# Shaping a minibinder against a sigma factor

The surface this binder covers is mostly helical and lies in the C-terminal part of a sigma-70 family RNA polymerase sigma factor from Planctomycetota. Leucine, isoleucine and alanine side chains form a hydrophobic patch there, with several arginines around it. The binder, 69 residues long, meets it with its second and third helices. Every structure and binding outcome described here is a computer prediction, not a measurement.

Target sequence: MCSEKALLDKAARGCRDSLCQIYETHKDHLLTLARGLCGDRSTAEDVVHDVFVAFAMSLPRLRVKTSLKGYLSVSVCNRVRDLARTEMRRRRDPGRFDPGPADTAAPDAHAADAELTDRLRAALEHVPLDQREVLLLRAQAGLTFEQIAQHQGISSNTARGRYRYGIDKLRSLLNRGCER

Starting binder: SISLSEAFKILKERKEKVKDPKIAKQVQFLLNLFSQGLKEVSPENMSEEERRDFEKALEMAENFLKEAE

In silico complex, binder last:
């Protein structure tokens, strides 16, 4: 049974099984995070792929101060921001960005998963990105407010405020859809 | 009315019975808003605002479960 450190060391030396194990352990939660940030499934998959490629290339020098989960989650956030910057440079045309499948079919027994996924995902897409990141890094990566503040370049108190505003916004959006 | 800790335990158990893994992930996301907050704050030092943020996270998780069940 390999420790996280041992697994990282093996992957850095080119062990495919170790890198594959890291990928399989983390791909689902990273995809959830990426979907929450950018909304579009294809973009989210590209982000997760790009993060793992960059991670593999950086392994010999990697110094993880949080958890590997936390490091990869921040990497997803950074990659999403990079794509947004690139997209803004190329796109002179204002975005009619419609992230995700806004049209929900009437729920039936065969589509119960889509209903719940669409509601939470759609709600997250209406939370401002800086607040959405705080929610996602707390929920998926377990980062402290101090760590999130360092990542976002803000004070710890501002990160707590973003969390509080994000929680309030998410609750309001979910309650409105439920009407209670 | 039940304590936040008891509510969290009940919701976690209900989540484990959800058959669709995507729904379970969404509920786990909401439960993590609660449990990760406890890593930074002892219950006896929890501010009223932190407690309300935790309550809102559990409320959202419960509402999601009710609609899935």
């Amino acid at each position: 049974m390999c420790s996280e450190k041992a697994l990282l060391d093996k992957a850095a030396r080119g062990c495919r099984d170790s890198l594959c194990q890291i990928y399989e352990t983390h791909k689902d939660h990273l995809l959830t995070l990426a979907r929450g940030l950018c909304g579009d499934r294809s973009t989210a998959e590209d982000v997760v792929h790009d993060v793992f490629v960059a991670f593999a290339m950086s392994l010999p020098r990697l110094r993880v101060k949080t958890s590997l989960k936390g490091y990869l989650s921040v990497s997803v956030c950074n990659r999403v921001r990079d794509l947004a910057r690139t997209e803004m440079r190329r796109r002179r045309d204002p975005g009619r960005f419609d992230p995700g499948p806004a049209d929900t079919a009437a729920p039936d027994a065969h589509a119960a998963d889509a209903e719940l996924t669409d509601r939470l995902r759609a709600a997250l897409e209406h939370v401002p990105l800086d607040q959405r990141e705080v929610l996602l890094l707390r929920a998926q990566a377990g980062l402290t407010f101090e760590q999130i503040a360092q990542h976002q370049g803000i004070s710890s108190n501002t990160a707590r405020g973003r969390y509080r505003y994000g929680i309030d916004k998410l609750r309001s959006l979910l309650n409105r859809g439920c009407e209670r | 009315s039940i304590s936040l800790s008891e509510a969290f335990k009940i919701l976690k158990e209900r989540k484990e019975k959800v058959k669709d893994p995507k729904i379970a992930k969404q509920v786990q996301f909401l439960l993590n808003l609660f449990s990760q907050g406890l890593k930074e704050v002892s219950p006896e030092n929890m501010s009223e605002e932190e407690r309300r943020d935790f309550e809102k996270a559990l409320e959202m998780a419960e509402n999601f479960l009710k609609e899935a069940e």

Each step makes one or two substitutions in the current lead, meaning the best design so far, and is compared with that lead.

## The binder's two contact helices

What happens when E59L places a leucine in the binder's helix 3? The variant underperforms in silico by a wide margin. Glu59 forms a salt bridge with the target's Arg171, and with leucine there the binder has no reliably predicted position on the target. Leucine cannot pair with a positive charge, so losing that bridge is a plausible cause.

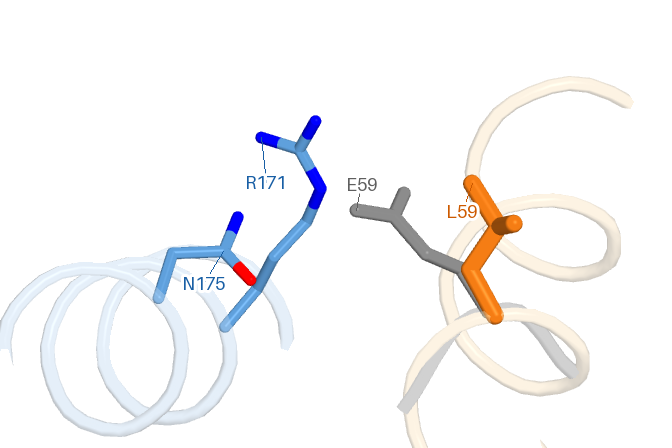
E59L is laid onto the earlier design's pose, with the old side chain in gray, the new one in orange and the target's Arg171 and Asn175 in blue. Here and below, any dashes link polar atoms that lie close in one sampled model; a bond that most other predictions lack is treated as absent in the text.

How does G37A, which adds a single methyl group to helix 2, fare? It too underperforms heavily in silico. The binder's Gly37 only grazes the target's Arg138, and the alanine variant cannot be placed with confidence. Alanine normally suits a helix better than glycine, so the trouble may be a lack of room, although so faint a contact does not establish this.

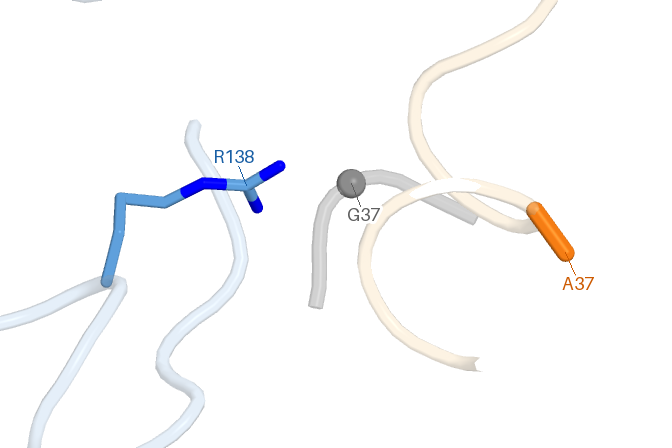
G37A is overlaid on the earlier design's pose beside the target's Arg138.

What about E49K and E50W together in helix 3? In silico, the pair greatly underperforms the current lead. The binder's Glu49 rests against the target's Arg164 and pairs with its charge, while Glu50 forms a salt bridge with Arg160. Lysine brings a like charge to one arginine and tryptophan offers bulk without charge to the other. No dependable binding arrangement emerges, and either substitution could be responsible.

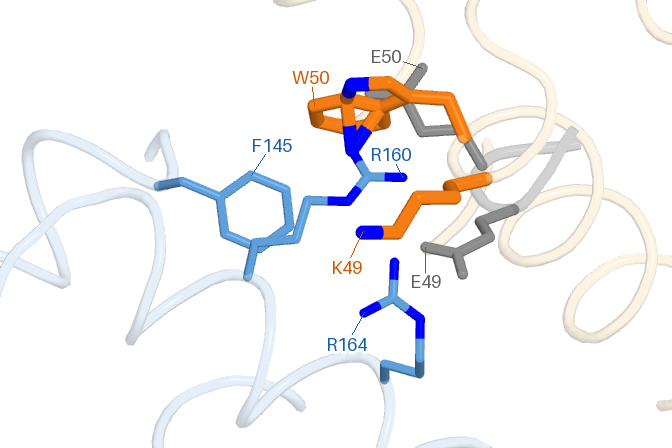
E49K and E50W are shown with the target's Phe145, Arg160 and Arg164.

## The loop before helix 2

What follows from D20V in this loop, combined with A68E near the binder's C-terminus? The result underperforms sharply in silico. The binder's Asp20 sits near the target's Asp113, an apparently unfavorable meeting of like charges, and Ala68 has no lasting contact with the target. Valine removes that like charge, yet the placement of the binder becomes uncertain. The contacts do not explain why.

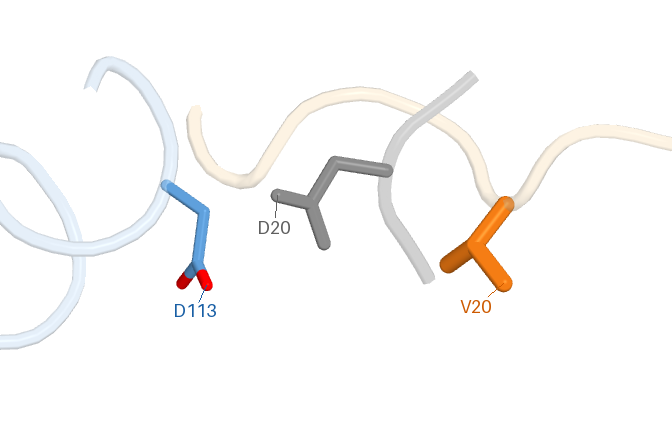
D20V is superimposed on the earlier design's pose near the target's Asp113.

Does the polar substitution D20Q, made alone, behave differently? It also underperforms by a large margin in silico. Glutamine likewise removes the negative charge near the target's Asp113, and again no trustworthy complex is predicted. Both variants lose the binder's aspartate, which can hydrogen-bond to nearby backbone, so one possible reading is that Asp20 helps shape its own loop.

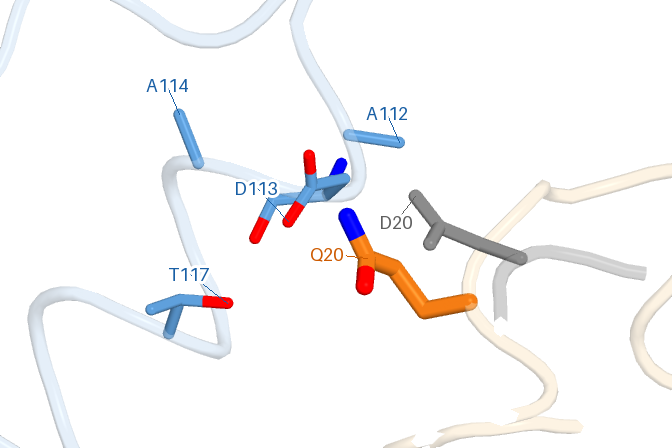
D20Q is laid onto the earlier design's pose with the target's Ala112, Asp113, Ala114 and Thr117.

## The acidic patch and its surroundings

How does the design respond to E50V alone? It strongly underperforms in silico. The binder's Glu50 salt bridge to the target's Arg160 cannot be made by valine, and the variant has no well-defined placement. Here the substitution is isolated, which suggests that the glutamate matters in the starting design. Valine's branched shape is also a poor fit for a helix.

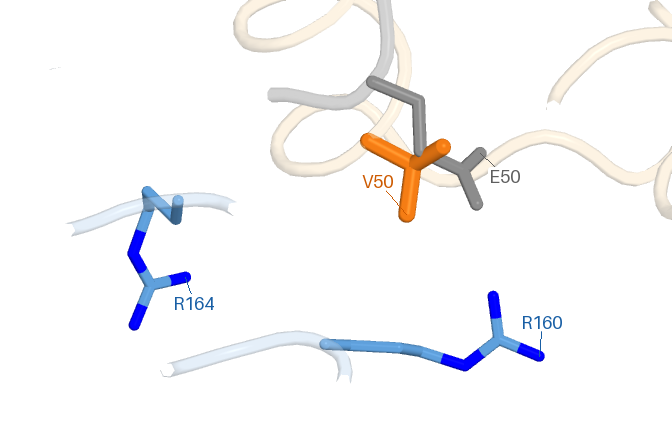
E50V appears alongside the target's Arg160 and Arg164.

And if E50G removes that side chain altogether? This variant underperforms in silico as well, plainly but less severely. Glycine has nothing to offer the target's Arg160, and the predicted complex is again unreliable. Tryptophan, valine and glycine differ greatly in size but all lack a negative charge, making the missing salt bridge the simplest shared explanation.

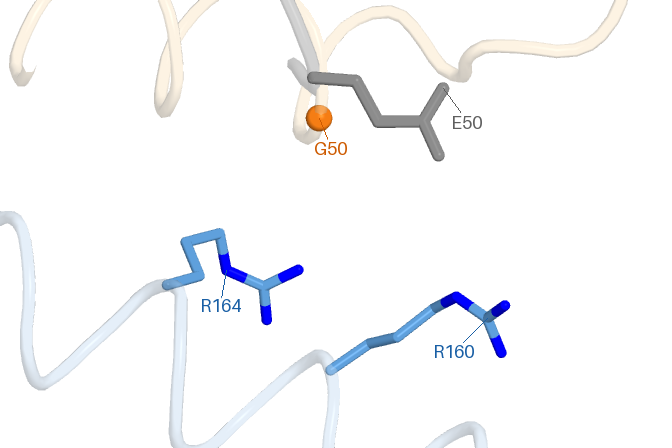
E50G is shown with the target's Arg160 and Arg164.

What does E40D in helix 2 do when paired with E50P? The combination underperforms the current lead in silico. The binder's Glu40 forms a salt bridge with the target's Arg138, lies against Thr144 and Phe145, and hydrogen-bonds to the Phe145 backbone. In the variant, neither Asp40 nor Pro50 keeps a consistent contact with the target. Aspartate may be too short, while proline gives up the bridge to Arg160 and can distort a helix, but their effects cannot be separated.

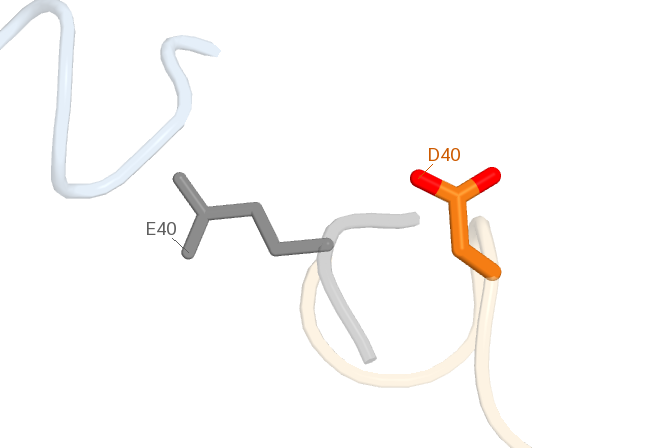
E40D is shown with the old binder laid onto the new pose, where no target residue is near enough to draw.

Where do E40M and E49D leave the design? They make it underperform badly in silico, with no credible placement on the target. Methionine at binder position 40 is long but lacks the charge to pair with the target's Arg138. Aspartate at position 49 keeps the charge that faces Arg164 but has less reach. Both length and charge may count, though this pair cannot show which loss weighs more.

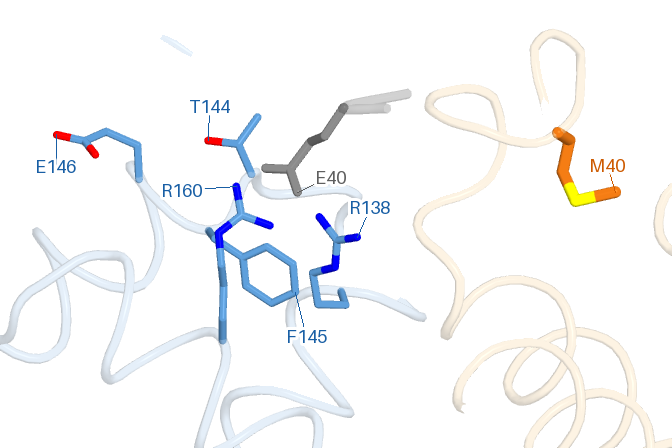
E40M is overlaid on the earlier design's pose with the target's Arg138, Thr144, Phe145, Glu146 and Arg160.

What comes of combining L33F and E40Q in helix 2? In silico, this design underperforms by a long way. The binder's Leu33 nestles among the target's Leu135, Ala139 and Ile167, and its backbone hydrogen-bonds to Tyr163. Phenylalanine may crowd that space, while glutamine at position 40 keeps glutamate's shape but cannot form the salt bridge to Arg138. The variant's position is too uncertain to tell which matters.

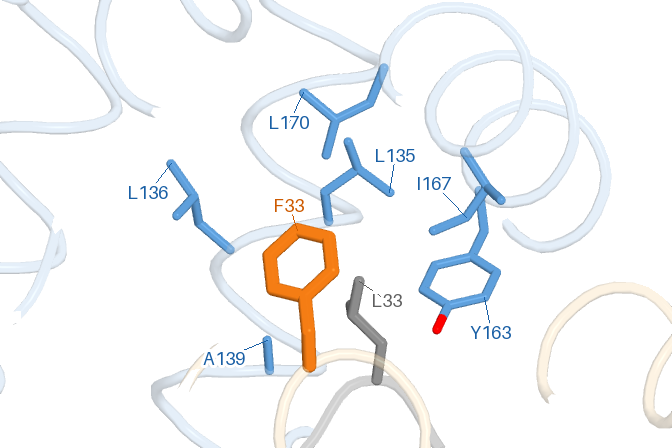
L33F is shown among the target's Leu135, Leu136, Ala139, Tyr163, Ile167 and Leu170.

## The middle of the interface and its borders

How do D53E and F54A, neighbors in helix 3, fare together? They outperform the starting design in silico, and both are carried into the new lead. The binder's Asp53 forms a salt bridge with the target's Arg164 but also lies near the like-charged Asp168. Glu53 shows neither interaction and instead lies against Tyr163 and Arg164, so its extra methylene may improve the fit and ease repulsion. Position 54 has no persistent target contact as phenylalanine or alanine, but it could act through the binder's fold, so neither substitution earns sole credit.

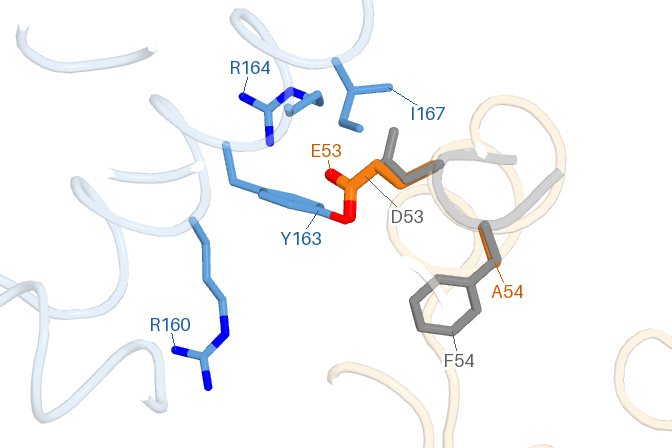
D53E and F54A are shown with the target's Arg160, Tyr163, Arg164 and Ile167.

What happens when this lead receives E40Y and N63E? It underperforms markedly in silico. The binder's Glu40 pairs with the target's Arg138 and touches Thr144, whereas Asn63 in helix 3 only brushes Asn175. With tyrosine and glutamate in their places, no reliable complex is found. Every variant that replaces Glu40 does worse, which fits a need for a long acidic side chain, although each carries a second substitution.

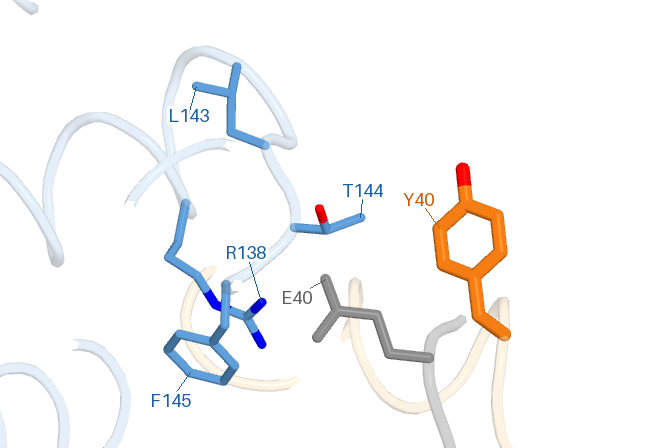
E40Y is laid onto the earlier design's pose with the target's Arg138, Leu143, Thr144 and Phe145.

How about a methionine on each contact helix, through F29M and E53M? The double variant heavily underperforms the current lead in silico. The binder's Phe29 sits against the target's Leu120, Leu136, Ala139 and Gln140, and Glu53 against Tyr163 and Arg164. Methionine trades a broad, rigid ring for a flexible chain at the first site and removes a negative charge beside an arginine at the second. Either might explain why the binder can no longer be placed with confidence.

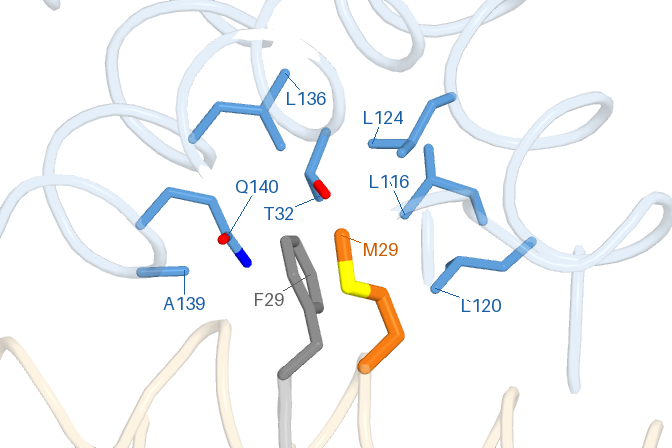
F29M is shown with the target's Thr32, Leu116, Leu120, Leu124, Leu136, Ala139 and Gln140.

## Helices 1 and 3

What effect do F8Y and E16K have in the binder's helix 1? Together they outperform the current lead in silico, and both are kept. Neither position holds a regular contact with the target before or after, so the contacts do not account for the gain. The added hydroxyl or the reversed charge might influence the binder's own structure, but that is conjecture.

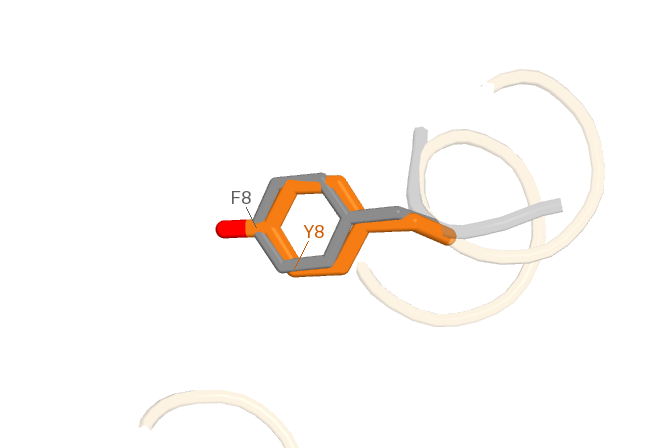
F8Y is shown in close-up, with no target residue near enough to draw.

What does A57L do in helix 3? It outperforms the current lead in silico and is retained. The binder's Ala57 makes no sustained contact with the target, whereas Leu57 reaches Ile167, probably filling space beside that hydrophobic side chain. Contacts on helix 2 shift too. The binder's Gln26 gives up its contact and hydrogen bond with the target's Thr117, and gains a contact with Asp118 and a hydrogen bond to the Arg119 backbone. The binder's Phe29 loses Leu116 and gains Leu135, so the benefit may include a small resettling of the interface.

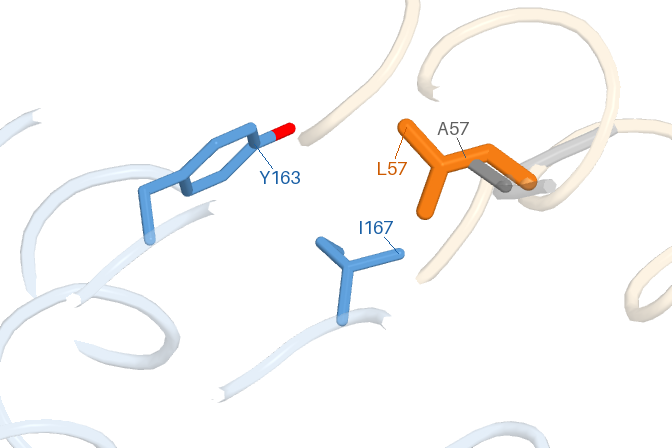
A57L is shown beside the target's Tyr163 and Ile167.

## The complex as a whole

The best design overall carries F8Y, E16K, D53E, F54A and A57L. It far outperforms the starting binder in silico, and its interface is predicted with confidence.

Final binder: SISLSEAYKILKERKKKVKDPKIAKQVQFLLNLFSQGLKEVSPENMSEEERREAEKLLEMAENFLKEAE

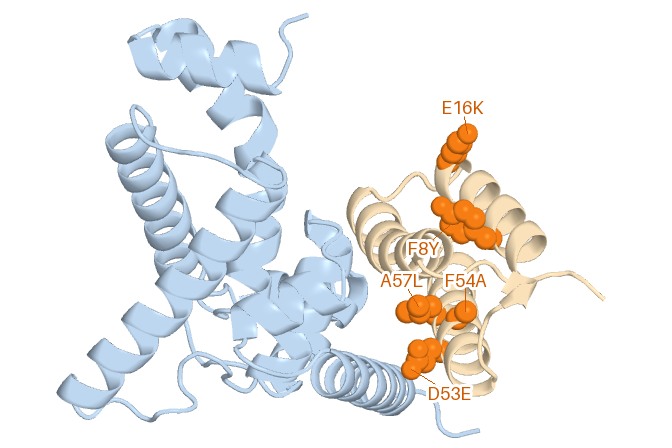
The whole final complex is shown with the target in pale blue, the binder in pale orange and the side chains that differ from the start as orange spheres.

## What this target wants from a binder

The predictions favor a hydrophobic center. The binder's Phe29 and Leu33 cover the target's Leu135 and Ala139, with the aromatic ring also reaching Leu120 and Leu136. Leucine is preferred to alanine at position 57, where it meets Ile167. The binder's Met60 and Phe64 extend this surface to Leu174, while Gln26, Asn32 and Gln36 hydrogen-bond to the target's backbone, though none of these five positions is varied.

Around that center, the predictions favor long acidic side chains facing the target's arginines: binder Glu40 with Arg138, Glu49 and Glu53 near Arg164, and Glu59 with Arg171. The untested Glu67 and Lys56 pair with the target's Arg119 and Asp168, respectively. Glu50 also appears worth keeping, although its starting bridge to Arg160 is not among the final contacts.

The modelled results argue against neutralizing, reversing or shortening the glutamates at positions 40, 49, 50, 53 and 59, with the clearest evidence at 50 and 59, where single substitutions isolate the effect. They also discourage enlarging Gly37 or replacing Asp20, even though it sits near a like charge. Methionine at position 29 and phenylalanine at position 33 look unpromising too, but each is seen only alongside another substitution.